Changing a minibinder against HpaR, one side chain at a time

The target is HpaR, the homoprotocatechuate degradation operon regulator from Hyphomicrobiales.

Target sequence: MLPRDTRRSLPIALLRAREAVMSRFRPMLAEHGVTEQQWRTLRVLYEAGAIEAAELAQRACVLPPSLTRIIMALEERGLLTRTRHEKDGRRVLLDITDRGRTLIAAVTPESVAIYREMEAKFGKEEIERLLDQLESLVDAL

Starting minibinder: PIEEVREIFIRYARQRLEDNDFEDDERAKKLLEFIEEGFEIFEDWLEKNEKDMTEDEQAELMRQFLEELEEMLEEIIEELREEREQ

Every structure and binding effect described here comes from computation rather than measurement.

The first candidate is Gln64Phe, in the binder's third helix, where the glutamine only grazes the target's Pro65. The prediction is a worse binder. The phenylalanine does settle against Pro65, while binder Glu68 stops leaning on target Arg69. The contacts give no clear reason for the decline, and the starting design remains the template, the best design so far, on which each swap is made.

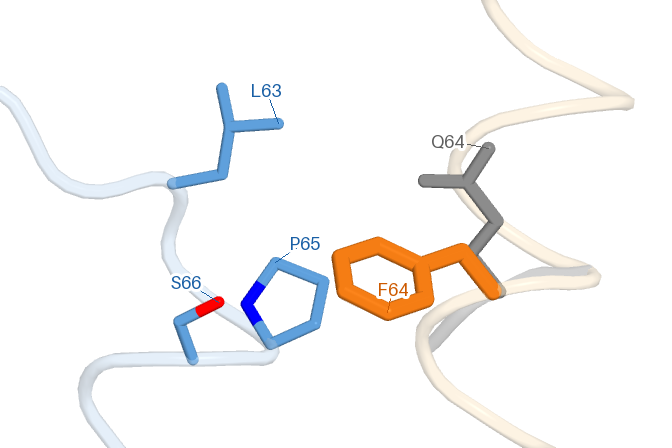
Gln64Phe near target Leu63, Pro65 and Ser66, with the old side chain in gray, the new one in orange and the target's residues in blue. Here and below, any dashes link polar atoms that lie close in one sampled model; only those that persist from model to model count as bonds in the text.

Gln64Tyr replaces the same glutamine at the edge of target Pro65. Its predicted effect on affinity is detrimental. The tyrosine rests on Pro65 and hydrogen-bonds to target Ser66, but binder Glu68 again eases off Arg69, and binder Glu43 loses its salt bridge to target Arg90. An aromatic ring here may disturb more than it adds.

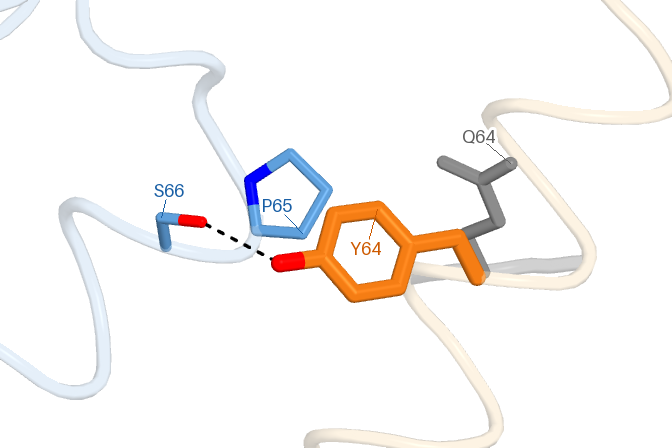
Gln64Tyr with target Pro65 and Ser66.

Glu37Asp shortens an acid in the binder's second helix that lies against target Arg82 and Val92 and forms a salt bridge with Arg82. Predicted binding moves upward. The aspartate keeps Val92 and now pairs with both Arg82 and Arg84, so the shorter chain seems to place its charge better between the arginines. Elsewhere, binder Leu31 gains contact with target Met72, and binder Lys30 loses a salt bridge to target Glu75. Asp37 joins the template.

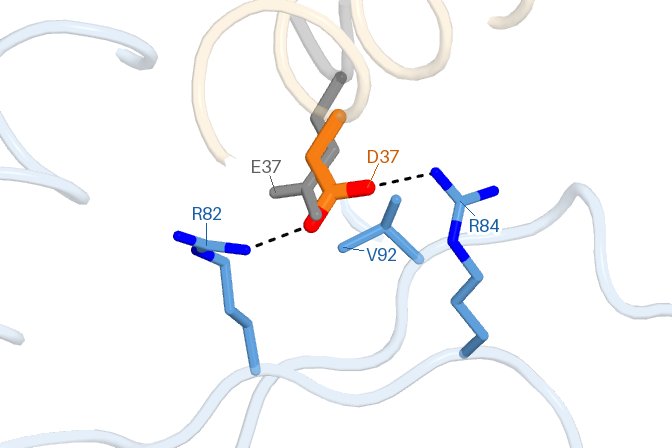
Glu37Asp with target Arg82, Arg84 and Val92.

Met72Val changes a methionine in the binder's third helix that touches Thr68, Arg69 and the target's own Met72. The modelled result is a weaker binder. Valine reaches only target Met72, which gains binder Ile76 as a neighbour but loses Leu31. The short, branched side chain probably leaves this patch less well covered, and the methionine stays.

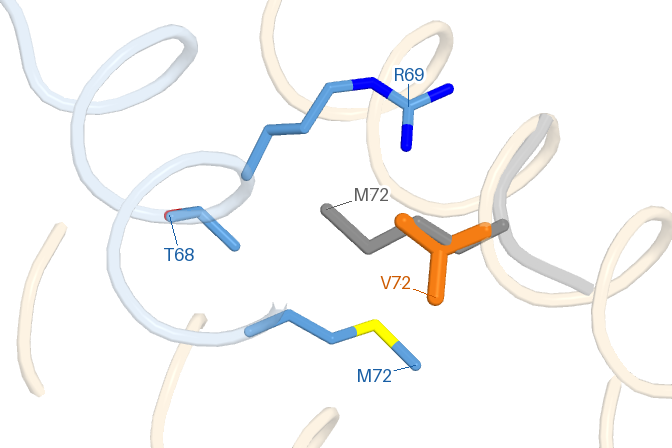
Binder Met72Val with target Thr68, Arg69 and Met72.

Glu75Gln neutralizes a third-helix acid that forms a salt bridge with target Arg69. Little effect on affinity is expected. The glutamine makes no lasting contact with the target, which suggests the bridge is worth little, perhaps because other binder acids sit near the same arginine. The template is unchanged.

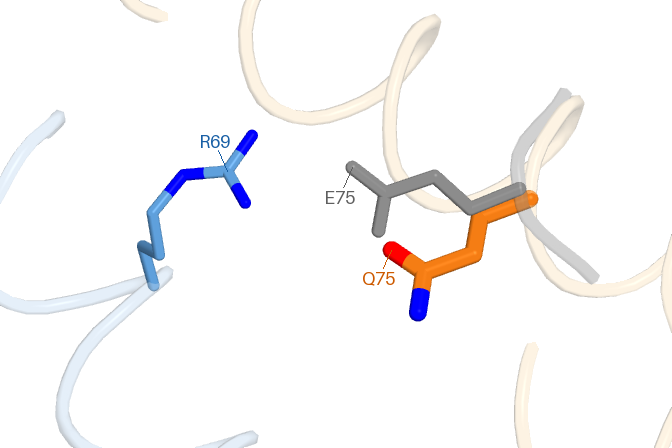
Binder Glu75Gln with target Arg69.

Phe34Trp enlarges a second-helix ring that nestles among target Thr68, Ile71, Met72 and Arg82. The computed direction for binding is downward. Tryptophan adds a hydrogen bond to target Glu75 but leaves Thr68, as do binder Phe65 and Met72. The larger ring likely fits this site less closely and nudges its neighbours away, so phenylalanine is kept.

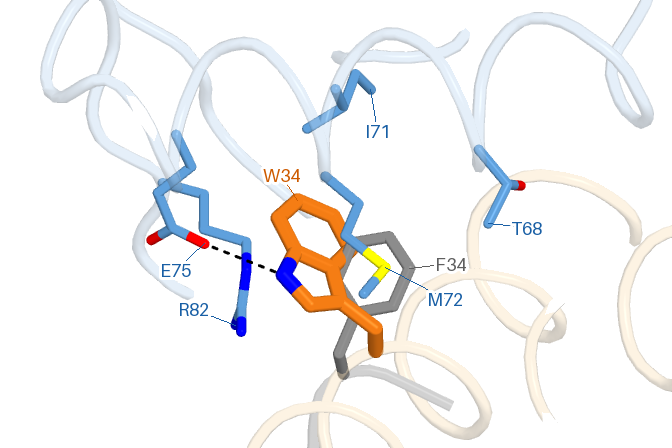
Phe34Trp with target Thr68, Ile71, Met72, Glu75 and Arg82.

Trp45Val alters the second helix where the tryptophan covers target Ala54, Leu63 and Pro64. This candidate is predicted to be a far worse binder. Valine still touches Ala54 and Pro64 but misses Leu63, and binder Leu61 loses Leu63 too. A broad ring appears necessary to hold this hydrophobic cluster together, and the template keeps it.

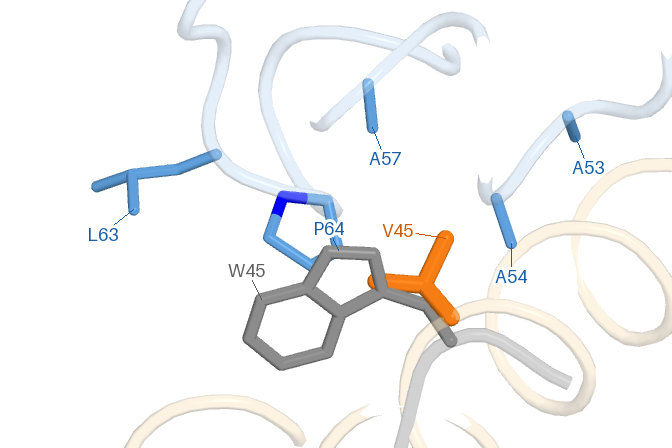
Trp45Val with target Ala54, Leu63, Pro64 and nearby residues.

Glu36Asn swaps a second-helix glutamate that just brushes target Arg84. The expected effect on affinity is about nil. Asparagine is equally marginal to Arg84, so the charge here seems to contribute little. The swap is not carried forward.

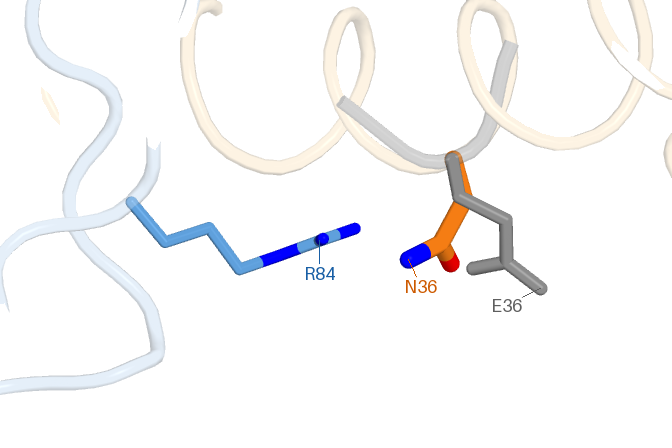
Glu36Asn with target Arg84.

Leu31Val trims a second-helix leucine that rests against target Met72. Modelled binding goes down. Valine has no persistent contact with the target, and the loss of hydrophobic cover over Met72 is a plausible cause, though valine also suits a helix less well than leucine. Leu31 stays.

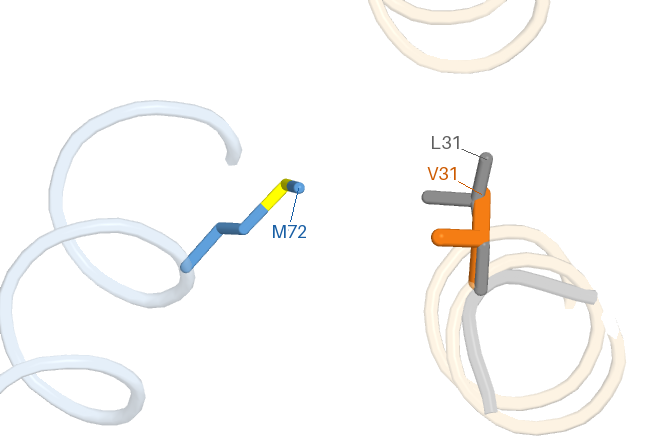
Leu31Val with target Met72.

Gly38Met adds a side chain in the second helix, where the glycine makes no regular contact with the target. The prediction is a better binder. Methionine reaches target Thr68 and Ile71, probably filling space that glycine leaves empty, and it is also the better helix former. The gain comes even though binder Leu31 lets go of target Met72 and binder Phe65 of Thr68, so neither contact is essential in itself. The template now carries Asp37 and Met38.

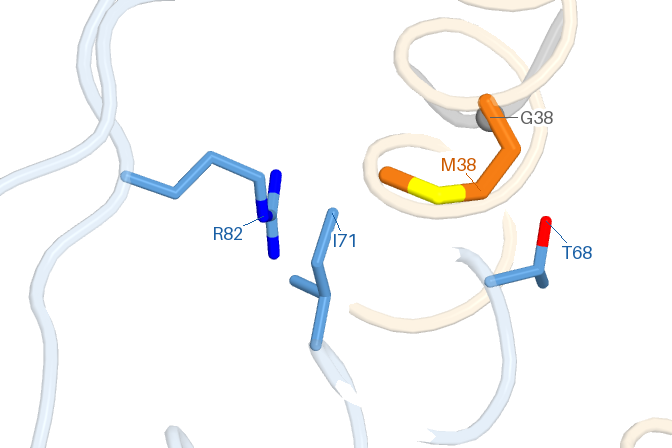
Gly38Met with target Thr68, Ile71 and Arg82.

Glu71Met replaces a third-helix glutamate that, in the current template, is paired with target Arg69. No real effect on affinity is predicted. The methionine finds no stable partner, while binder Glu68 moves closer against Arg69. The neighbouring acids may make up for the missing bridge, and the template stands.

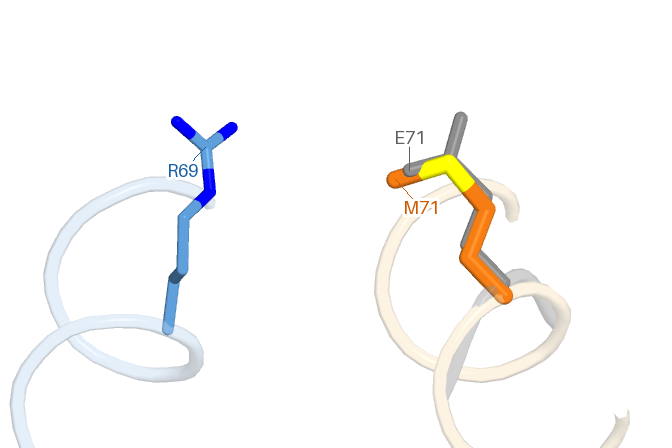
Glu71Met with target Arg69.

Phe34Lys puts a flexible, positive side chain in place of the ring that sits among target Thr68, Ile71, Met72 and Arg82. Predicted binding falls steeply. The candidate cannot be placed on the target with any confidence, so its contacts are unknown. A charge on a largely hydrophobic patch, next to an arginine, is a likely culprit. With tryptophan also faring worse, the site seems to select for both size and nonpolar character, and Phe34 remains.

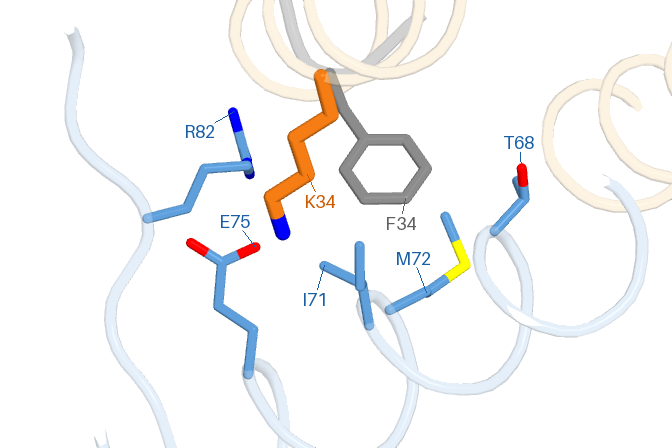
Phe34Lys, laid onto the earlier design's pose, with target Thr68, Ile71, Met72, Glu75 and Arg82.

Trp45Ile replaces the tryptophan that now lies over target Leu63 and Pro64. The modelled outcome is a much worse binder. Like valine, isoleucine touches Ala54 and Pro64 but misses Leu63, and binder Leu61 again loses that residue. Being hydrophobic is apparently not enough without the reach of the ring, so Trp45 is retained.

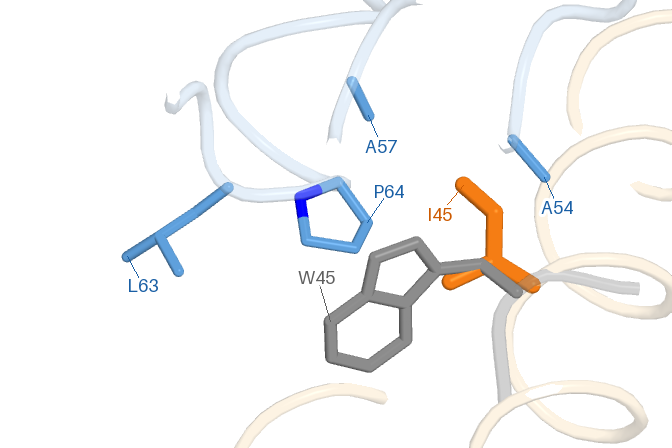
Trp45Ile with target Ala54, Ala57, Leu63 and Pro64.

Glu36Gln removes the charge but keeps the length of the glutamate that skims target Arg84. Affinity is expected to be about the same. The glutamine is just as loosely associated with Arg84, as befits a position on the fringe of the interface. The template keeps its glutamate.

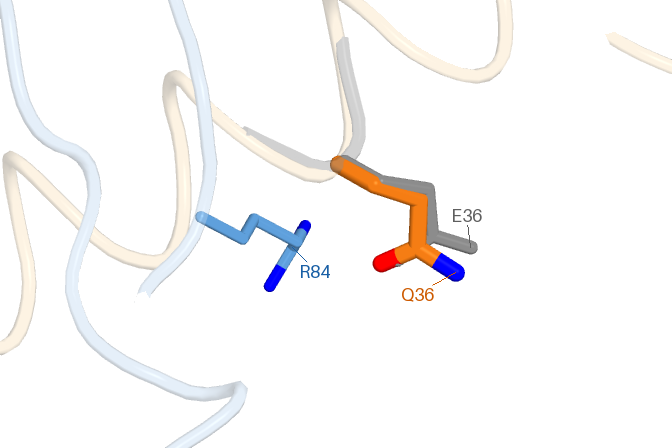
Glu36Gln with target Arg84.

Glu36Arg reverses the charge at that same glancing contact with target Arg84. Computed binding shows no clear move in either direction. The new arginine makes no sustained contact with the target and can presumably point into solvent, away from the like charge. Again the template is unchanged.

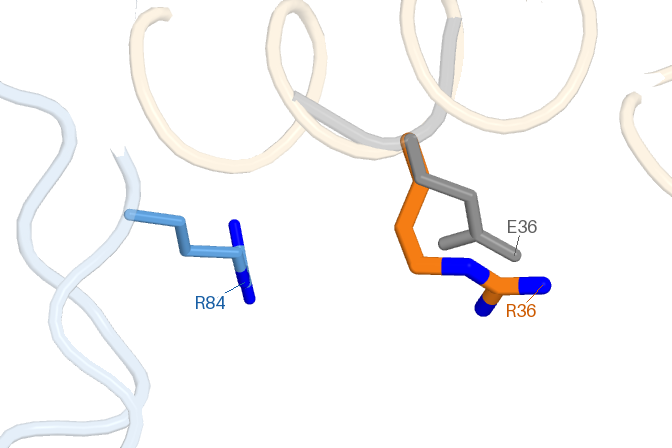
Glu36Arg with target Arg84.

Asp44Asn changes a second-helix aspartate that sits close to another negative charge, the target's Glu52. It is predicted to give a better binder. The asparagine hydrogen-bonds to the backbone of target Arg90, while binder Lys48 comes to rest on target Ala54 and binder Asn49 hydrogen-bonds to target Gln58. Trading repulsion for a hydrogen bond, with almost no change in size, is the likely benefit. Asn44 enters the template.

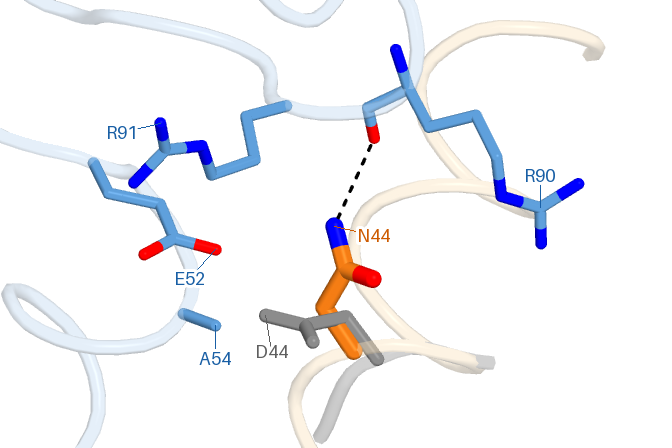
Asp44Asn with target Glu52, Ala54, Arg90 and Arg91.

Met72Val returns on this updated template, where the binder's methionine still touches target Thr68, Arg69 and Met72. This time little effect on affinity is predicted. Valine holds on to Arg69 as well as Met72, losing only Thr68. Binder Met38 now covers Thr68 and may soften the loss, although the template has also gained Asn44 since the earlier attempt. The cost of a swap can depend on its surroundings, but with no gain here the methionine stays.

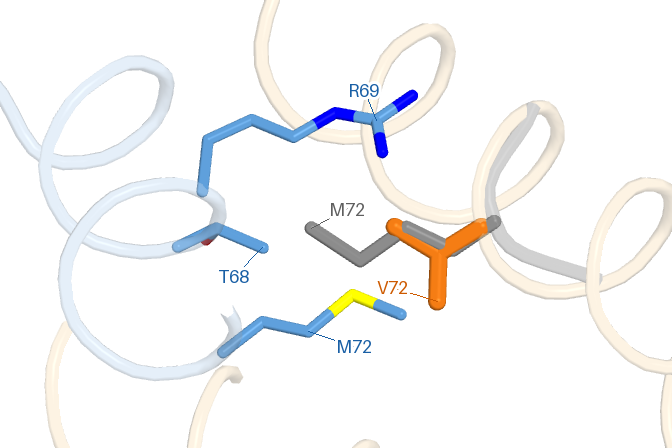
Binder Met72Val with target Thr68, Arg69 and Met72.

Glu75Asp shortens the binder acid that bridges to target Arg69. Modelled binding stays roughly level. The aspartate keeps the charge but has no dependable contact with the target. As with glutamine at this position, the bridge appears dispensable, and the swap is left out.

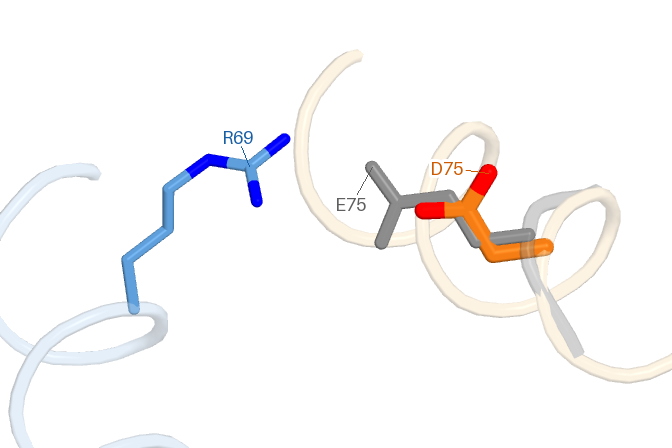
Binder Glu75Asp with target Arg69.

The best design overall combines Glu37Asp, Gly38Met and Asp44Asn, all in the second helix. It is predicted to bind far better than the starting design, and its interface is modelled with confidence.

Final sequence: PIEEVREIFIRYARQRLEDNDFEDDERAKKLLEFIEDMFEIFENWLEKNEKDMTEDEQAELMRQFLEELEEMLEEIIEELREEREQ

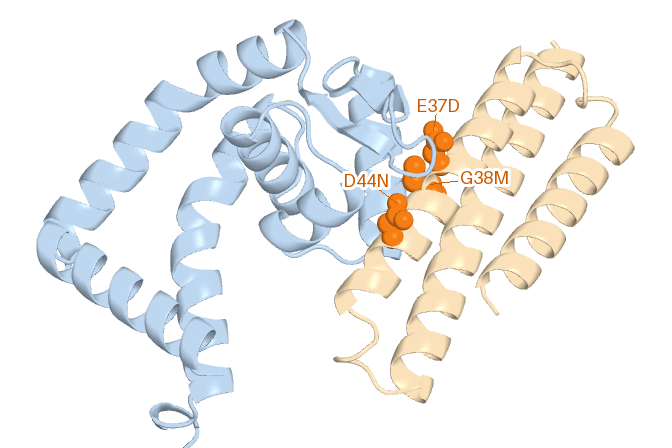
The whole final complex, with the target in pale blue, the binder in pale orange and the side chains that differ from the start as orange spheres.

Against HpaR, the predictions favor a binder whose second helix covers two hydrophobic patches. One, around target Thr68, Ile71 and Met72, takes phenylalanine at binder position 34 and methionine at 38, with leucine preferred to valine at 31 and methionine the safer choice at 72. The other, at target Leu63 and Pro64, calls for the broad tryptophan at 45. Binder Phe42, Leu61 and Phe65 also lie on this second patch, though they are untested.

Among the polar positions, the predictions favor a short acid at 37, where it can meet target Arg82 and Arg84, and a neutral amide at 44, beside target Glu52 and the Arg90 backbone. Position 36 accepts every polar residue tried, and the salt bridges from 71 and 75 to target Arg69 can each be given up singly at little predicted cost.

The choices to avoid are lysine at 34 and valine or isoleucine at 45, which bring the largest predicted losses, followed by tryptophan at 34, aromatic rings at 64 and a negative charge at 44.